Scientist: The target is a LIM zinc-binding domain-containing protein from Bilateria. Where does our 65-residue minibinder sit on it?

Target sequence: MVVGRPGSEIFRHSEPGQQPLGGGKRCITAIGKTFHPEHFTCSDCGCTFEHEGFHEKDGLPYCRNDFFKKFGPKCHGCDKPITNKFITALSTHWHPECFICQKCHRNFDGGPFFEHEGSPFCEQHFHQERGSLCQTCQKPISGRCIFAMGSKYHPEHFCCSYCNKQLCRGTFKEANKKPFCHQCYDKINQ

Starting binder: QLELFFFEEFQIPEEELTPEVKRQIRAEARAEFERNKREAERLGFTRFRFEVRFRPERVGRARRN

Co-folded model of the target and the binder:
């Protein structure tokens, strides 16, 4: 008997058959063999399978914990076995507590995450690592980004320092590391 | 120094950066740069930089199991 586990992967999970022997003793028929109940145990820890059945691999029975410890996926964050709930992300598997922003360690709470060099980040720290925070407001820039005077800006934040006219895609002049439209630049250089 | 500096970077989700989208963005930016270049030449600008860069965003949502 084959039973899949929850999630995206299917593993064998079987319930043993129970048949009484004459005289009131029971035996367990599983994996093509007959066992006394006290001998049908996990191949790794020796526990019985009282109420949960067993998992089978290569002709051997295992309890759930040892089966997943031995043969289950490993968390990409801590490299330890996953035996319970897990997250699928970045083409691999994670403990929920390990799938967190690598900079601030906050949980994404089911919301979006950003990937940088194989690791997850929140939006703020992704843009910090990539160097795409706006110089004016210090917030992430998504979409169109102006690169000027060695820094990055939201288009609406790249403005003349005197008259506040937006300067993206137009001419500007720099004074004291601040941008100006050419009219205002001429005024301050009189 | 009179330099026209036209450097834009587009940070767009990777699945939205098709070749068609890239071509459209470059064409619009080039057209505006060329208009601004002609005006800047009349104002005495002699150095021009034009650059458009795409930086894909790899955004995901995790699946809980």
């Amino acid at each position: 008997m084959v039973v899949g586990r929850p999630g995206s992967e299917i593993f064998r999970h079987s319930e043993p058959g129970q048949q009484p022997l004459g005289g009131g003793k029971r035996c367990i028929t599983a994996i093509g063999k007959t066992f006394h109940p006290e001998h049908f145990t996990c191949s790794d820890c020796g526990c019985t399978f009282e109420h949960e059945g067993f998992h089978e691999k290569d002709g051997l029975p295992y309890c759930r914990n040892d089966f997943f410890k031995k043969f289950g996926p490993k968390c990409h964050g801590c490299d330890k076995p996953i035996t319970n709930k897990f997250i699928t992300a970045l083409s691999t598997h994670w403990h929920p507590e390990c799938f967190i922003c690598q900079k601030c360690h906050r949980n994404f709470d089911g919301g979006p995450f950003f990937e940088h060099e194989g690791s997850p980040f929140c939006e703020q720290h992704f843009h910090q690592e990539r160097g795409s925070l706006c110089q004016t407001c210090q917030k992430p820039i998504s979409g169109r980004c102006i690169f000027a005077m060695g820094s990055k800006y939201h288009p609406e934040h790249f403005c003349c320092s005197y008259c506040n006219k937006q300067l993206c895609r137009g001419t500007f002049k720099e004074a004291n590391k601040k941008p100006f439209c050419h009219q205002c630049y001429d005024k301050i250089n009189q | 120094q009179l330099e026209l500096f036209f450097f834009e970077e587009f940070q767009i989700p990777e699945e939205e950066l098709t070749p068609e989208v890239k071509r459209q963005i470059r064409a619009e930016a080039r057209a505006e740069f060329e208009r601004n270049k002609r005006e800047a030449e009349r104002l005495g600008f002699t150095r021009f930089r034009f650059e458009v860069r795409f930086r894909p965003e790899r955004v995901g949502r995790a699946r809980r199991n």

Colleague: Its first strand pairs with target G143 to F147, among the target's basic R144, K152 and R169. Its later residues pass target R130, follow F113 to E115, and pair with F86 and T88. All structures and outcomes here are computed predictions, untested by experiment.

Scientist: Binder E32, in the helix, forms a salt bridge with target R169. How does E32K compare with the starting design in affinity?

Colleague: It is predicted to fall short, with no reliable pose. Lysine probably turns attraction to the arginine into repulsion.

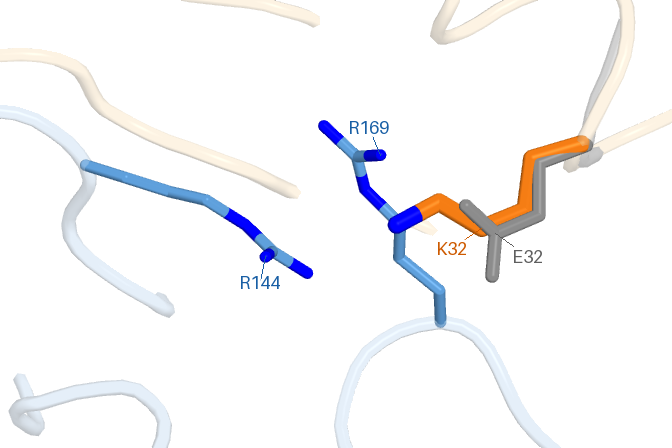
E32K laid onto the earlier pose, with the old side chain gray, the new one orange, and target R144 and R169 blue. The close-ups each come from a single predicted structure, whose polar contacts are dashed; the discussion ignores those that don't recur across predictions.

Scientist: Binder V59, in a loop, rests against target F114. Does V59I help or hurt?

Colleague: It helps in the prediction and becomes the running best. Isoleucine keeps that contact, and its extra carbon may cover the aromatic ring better.

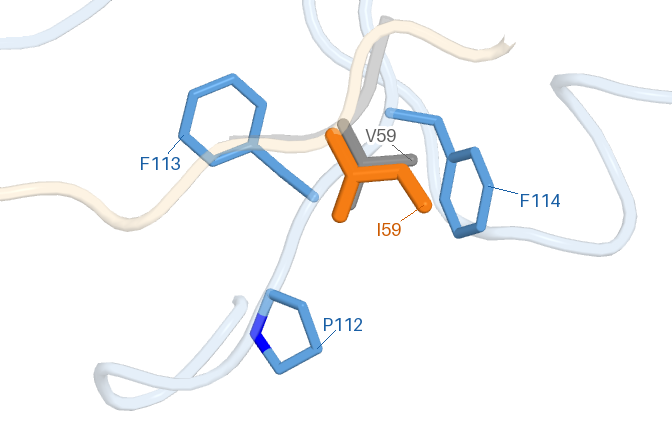
V59I with target P112, F113 and F114.

Scientist: In the binder's first strand, Q11 hydrogen-bonds to target R130, S132 and G143, while E32 pairs with target R169. Does Q11L with E32F enhance binding?

Colleague: No, predicted binding drops sharply, and the pose is uncertain. Both mutations remove polar groups that had partners, so either could be responsible.

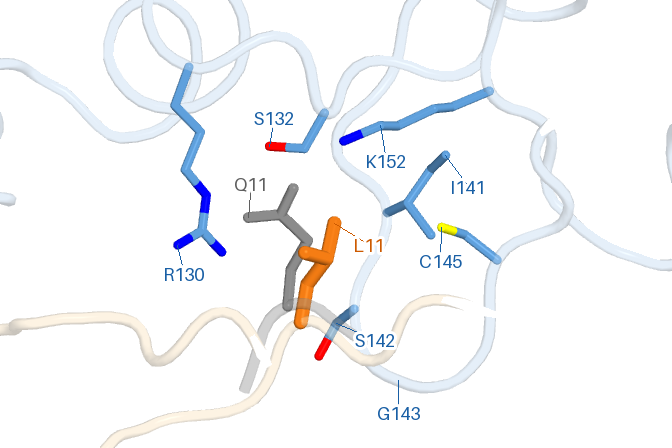
Q11L with target R130, S132 and G143.

Scientist: Binder R55, in the second strand, touches target R130 despite their like charges, and loop residue G60 bonds to target F113's backbone. Does R55Y with G60F weaken or strengthen binding?

Colleague: It greatly weakens predicted binding, leaving no dependable pose. The loop may need glycine's small size and flexibility, but neither mutation is isolated.

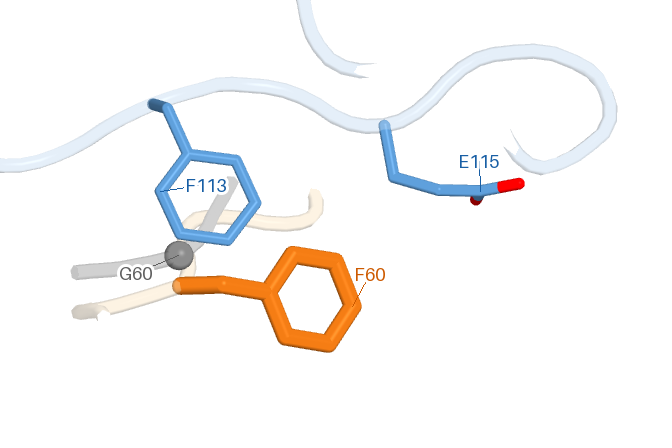
G60F with target F113 and E115.

Scientist: Binder A62, in that loop, touches target F99. Weaker or stronger with A62P?

Colleague: Weaker, as modelled. Proline adds contacts with target I87, G110 and F113, but binder F7 loses its backbone bond to target F147. The rigid ring may shift how the whole chain sits.

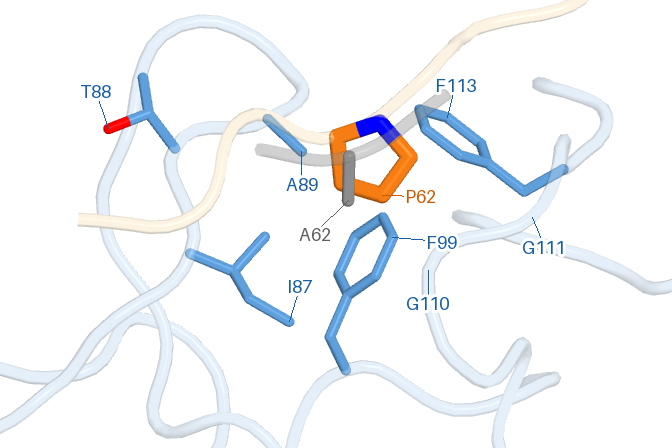
A62P with target I87, F99, G110 and F113.

Scientist: Binder N36, in the helix, hydrogen-bonds to target R169's backbone. Is N36D bad news for binding?

Colleague: Yes, it is expected to bind worse, and its placement is unclear. Asparagine can donate a hydrogen bond to a backbone carbonyl and aspartate cannot, which may explain the loss.

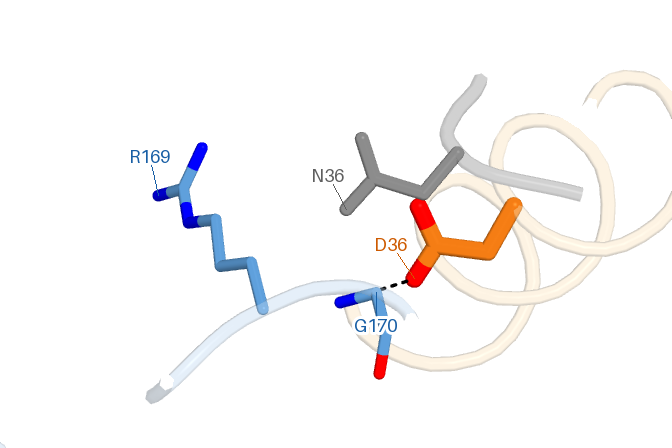
N36D with target R169 and G170.

Scientist: Binder E9, in the first strand, pairs with target C145's backbone and forms a salt bridge with target K152. How does E9Y compare with the running best?

Colleague: It falls far short in predicted affinity, without a trustworthy pose. Trading the charge for a bulky ring probably costs an important anchor.

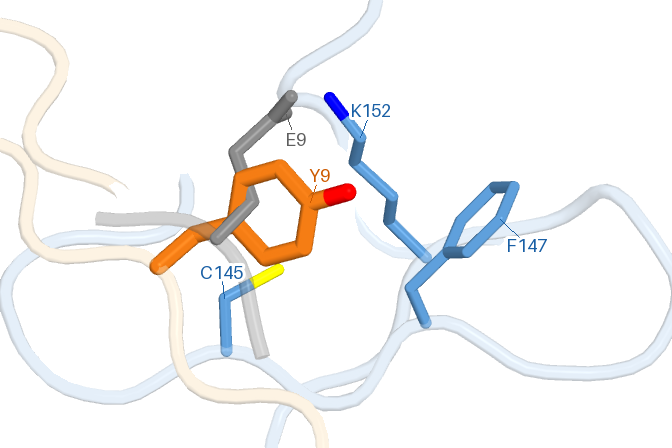
E9Y with target C145, F147 and K152.

Scientist: On the binder's strands, E8 forms salt bridges with target R144 and R169, and E57 hydrogen-bonds to target H127 and S142. Does E8L with E57I help or hurt?

Colleague: Neither, by prediction, so the running best stays. Those bonds go, but I57 reaches target F126 and binder E32 gains a salt bridge with target R144. The gains may offset the losses.

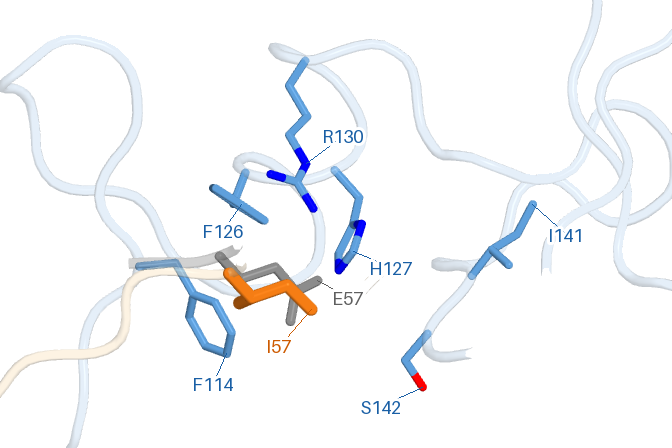
E57I with target F114, F126, H127 and S142.

Scientist: Binder E8 also lies against target I146, beside those two arginines. Does E8Q enhance binding?

Colleague: No, it greatly reduces computed binding, and no clear pose emerges. Losing the charge may matter, but the leucine mutant loses it too and holds level. Its accompanying E57I might compensate, though the contacts don't settle this.

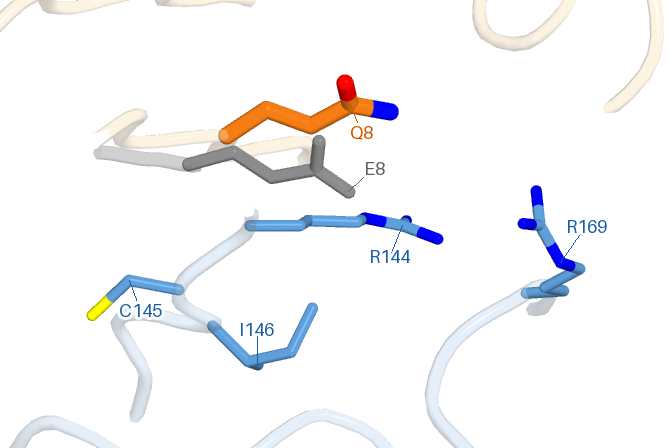
E8Q with target R144, I146 and R169.

Scientist: Binder loop residue R61 bonds to target G110's backbone, and N65, in the third strand, bonds to target F86 and T88. Does R61F with N65L weaken or strengthen binding?

Colleague: It is predicted to weaken it severely, and the mutant cannot be placed reliably. Neither new side chain can hydrogen-bond, which may loosen this end of the binder.

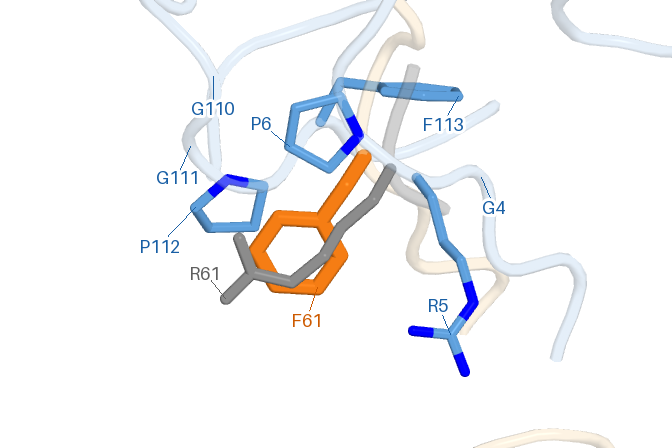
R61F with target G110, G111 and P112.

Scientist: Binder Q11's side chain bonds to target R130 and S132, and E57's to target H127 and S142. Weaker or stronger with Q11N and E57M?

Colleague: Stronger in the prediction, and both join the running best. N11 keeps target R130 and G143 and trades S132 for the backbone of I141, while M57 settles against target F126. A shorter amide and a flexible nonpolar chain plausibly suit these spots, though their contributions can't be separated.

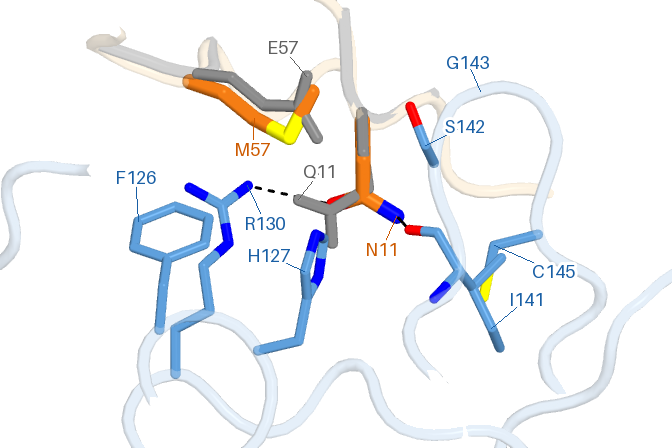
Q11N and E57M with target F126, R130, I141 and G143.

Scientist: Binder P56, in the second strand, bonds through its backbone to target R130, and I59 touches target F114. Is P56W with I59E bad news?

Colleague: Yes, very bad for predicted binding, with the pose unresolved. A carboxylate probably suits the phenyl ring poorly, and replacing proline with tryptophan may also disturb the backbone.

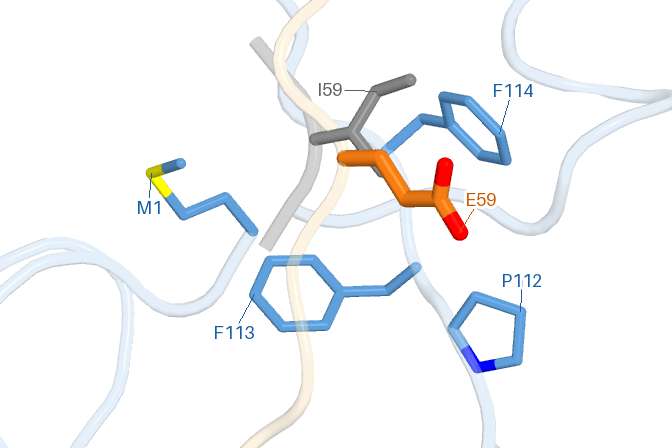
I59E with target P112, F113 and F114.

Scientist: Binder E9 holds target C145 and K152, and N36 holds target R169's backbone. How does E9M with N36W compare with the running best?

Colleague: It falls short in the prediction. M9 meets target G143 and R144, and W36 meets target G170 and T171, but the old bonds vanish, as does binder F7's backbone bond. The new packing seems a poor substitute for strand pairing and polar bonds.

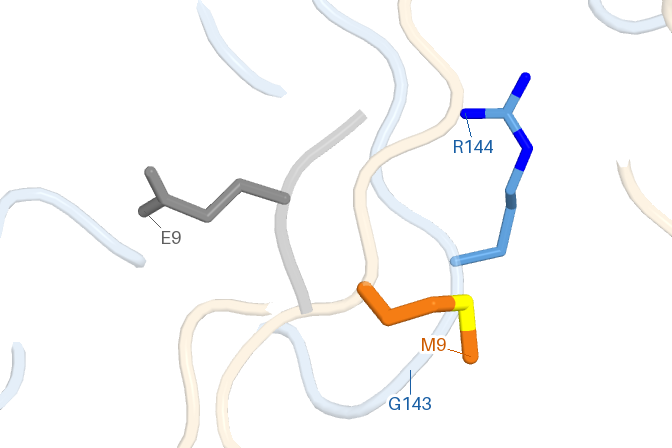
E9M with target G143 and R144, the old binder laid onto the new pose.

Scientist: Next to binder E9 and its salt bridge to target K152, binder F10 leans on target R144. Does E9K with F10L help or hurt?

Colleague: It hurts predicted binding badly. K9 keeps the backbone bond and L10 still touches target R144, but K9 puts a positive charge beside target K152. Repulsion is a likely cause, though losing the aromatic ring may contribute.

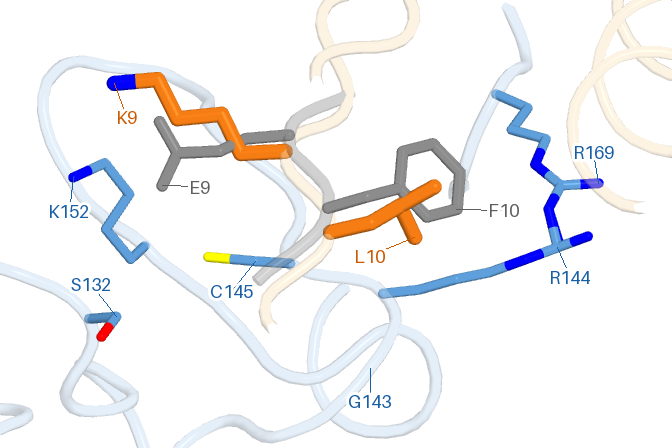
E9K and F10L with target R144, C145 and K152.

Scientist: Binder N11 bonds to target R130, I141 and G143, while helix residue A40 only grazes target T171. Does N11Y with A40R enhance binding?

Colleague: No, modelled binding is much reduced. Y11 touches target R130, S132, S142 and C145 and bonds to K152, but loses the side-chain bonds to R130 and I141. R40 merely brushes target G170. Tyrosine may be too bulky here, though A40R could share the blame.

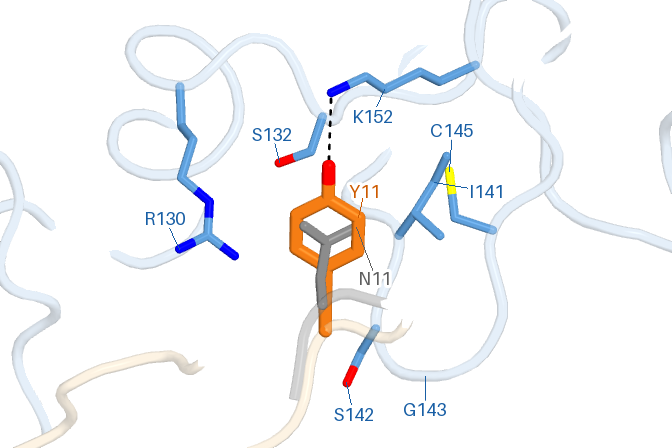
N11Y with target R130, S132, I141 and K152.

Scientist: Binder F7, in the first strand, pairs with target F147, and loop residue F45 touches target K173. Does F7E with F45Y weaken or strengthen binding?

Colleague: It strengthens predicted binding, and both enter the running best. E7 keeps the same contacts, while Y45 lies against target T171 and H182 and hydrogen-bonds to H182 and the F172 backbone. The added hydroxyl is a plausible reason, but F7E may contribute.

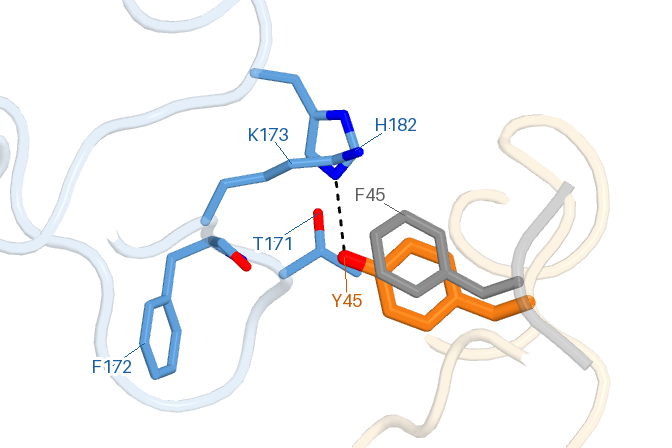
F45Y with target T171, F172, K173 and H182.

Scientist: Binder L4, in the first strand, contacts target G170 and T171, near N36's bond to target R169. Weaker or stronger with L4F and N36D?

Colleague: Weaker, as computed. F4 keeps leucine's partners, but D36 gives up its bond and touches target C168, and binder E7 loses its backbone bond. Given its earlier result, N36D is the likelier cause.

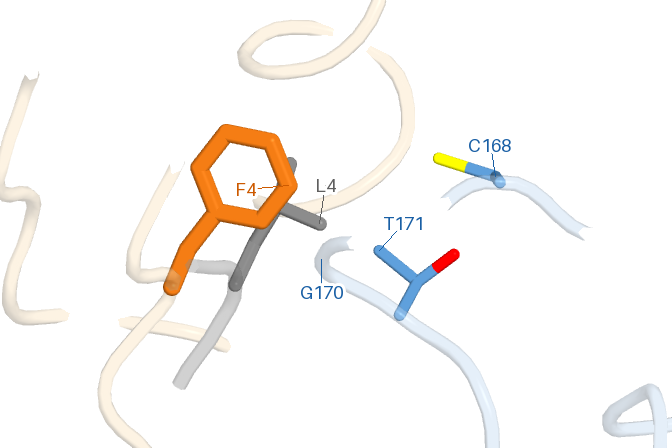
L4F with target C168, G170 and T171.

Scientist: In this running best, binder N36 still bonds to target R169's backbone. Is N36D alone bad news here?

Colleague: Yes, predicted binding falls again. D36 hardly reaches target R169, and binder E7 loses its bond to target F147 even without L4F. Binder E32 gains a salt bridge with target R144, apparently too little to compensate.

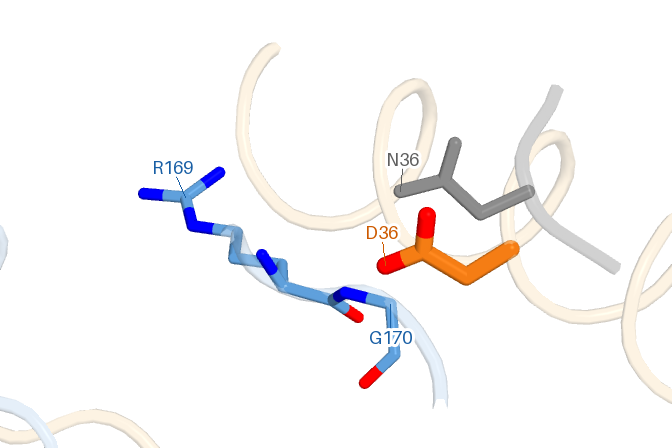
N36D with target R169 and G170.

Scientist: Which design is best overall?

Colleague: The one carrying V59I, Q11N, E57M, F7E and F45Y. It is predicted to bind far better than the start, with a confidently modelled interface.

Its sequence: QLELFFEEEFNIPEEELTPEVKRQIRAEARAEFERNKREAERLGYTRFRFEVRFRPMRIGRARRN

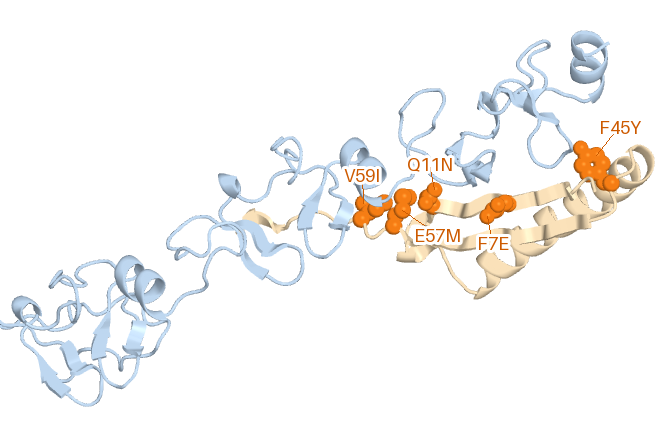
The final complex, with the target pale blue, the binder pale orange and the side chains changed from the start as orange spheres.

Scientist: What does this target want from a binder?

Colleague: The predictions favor backbone pairing along target G143 to F147, F113 to E115 and F86 to T88, with acidic side chains facing the basic patch. Binder E9 meets target K152, E8 meets target R144 and R169, and E32 also meets R169. They favor small amides at binder positions 11 and 36, where asparagine bonds to the target's backbone.

Nonpolar side chains appear to suit the aromatic patch, with binder I59 on target F114 and M57 on target F126. Binder Y45 offers a ring and a hydroxyl to target H182, although it, N11 and M57 are supported only by double mutants.

The predictions argue against lysine at binder positions 9 and 32, glutamine at 8, aspartate at 36 and proline at 62. Less certainly, they disfavor bulk at 11 or 60, an acid at 59, and nonpolar replacements at 61 and 65. Extra contacts tend not to pay when they come at the cost of strand pairing.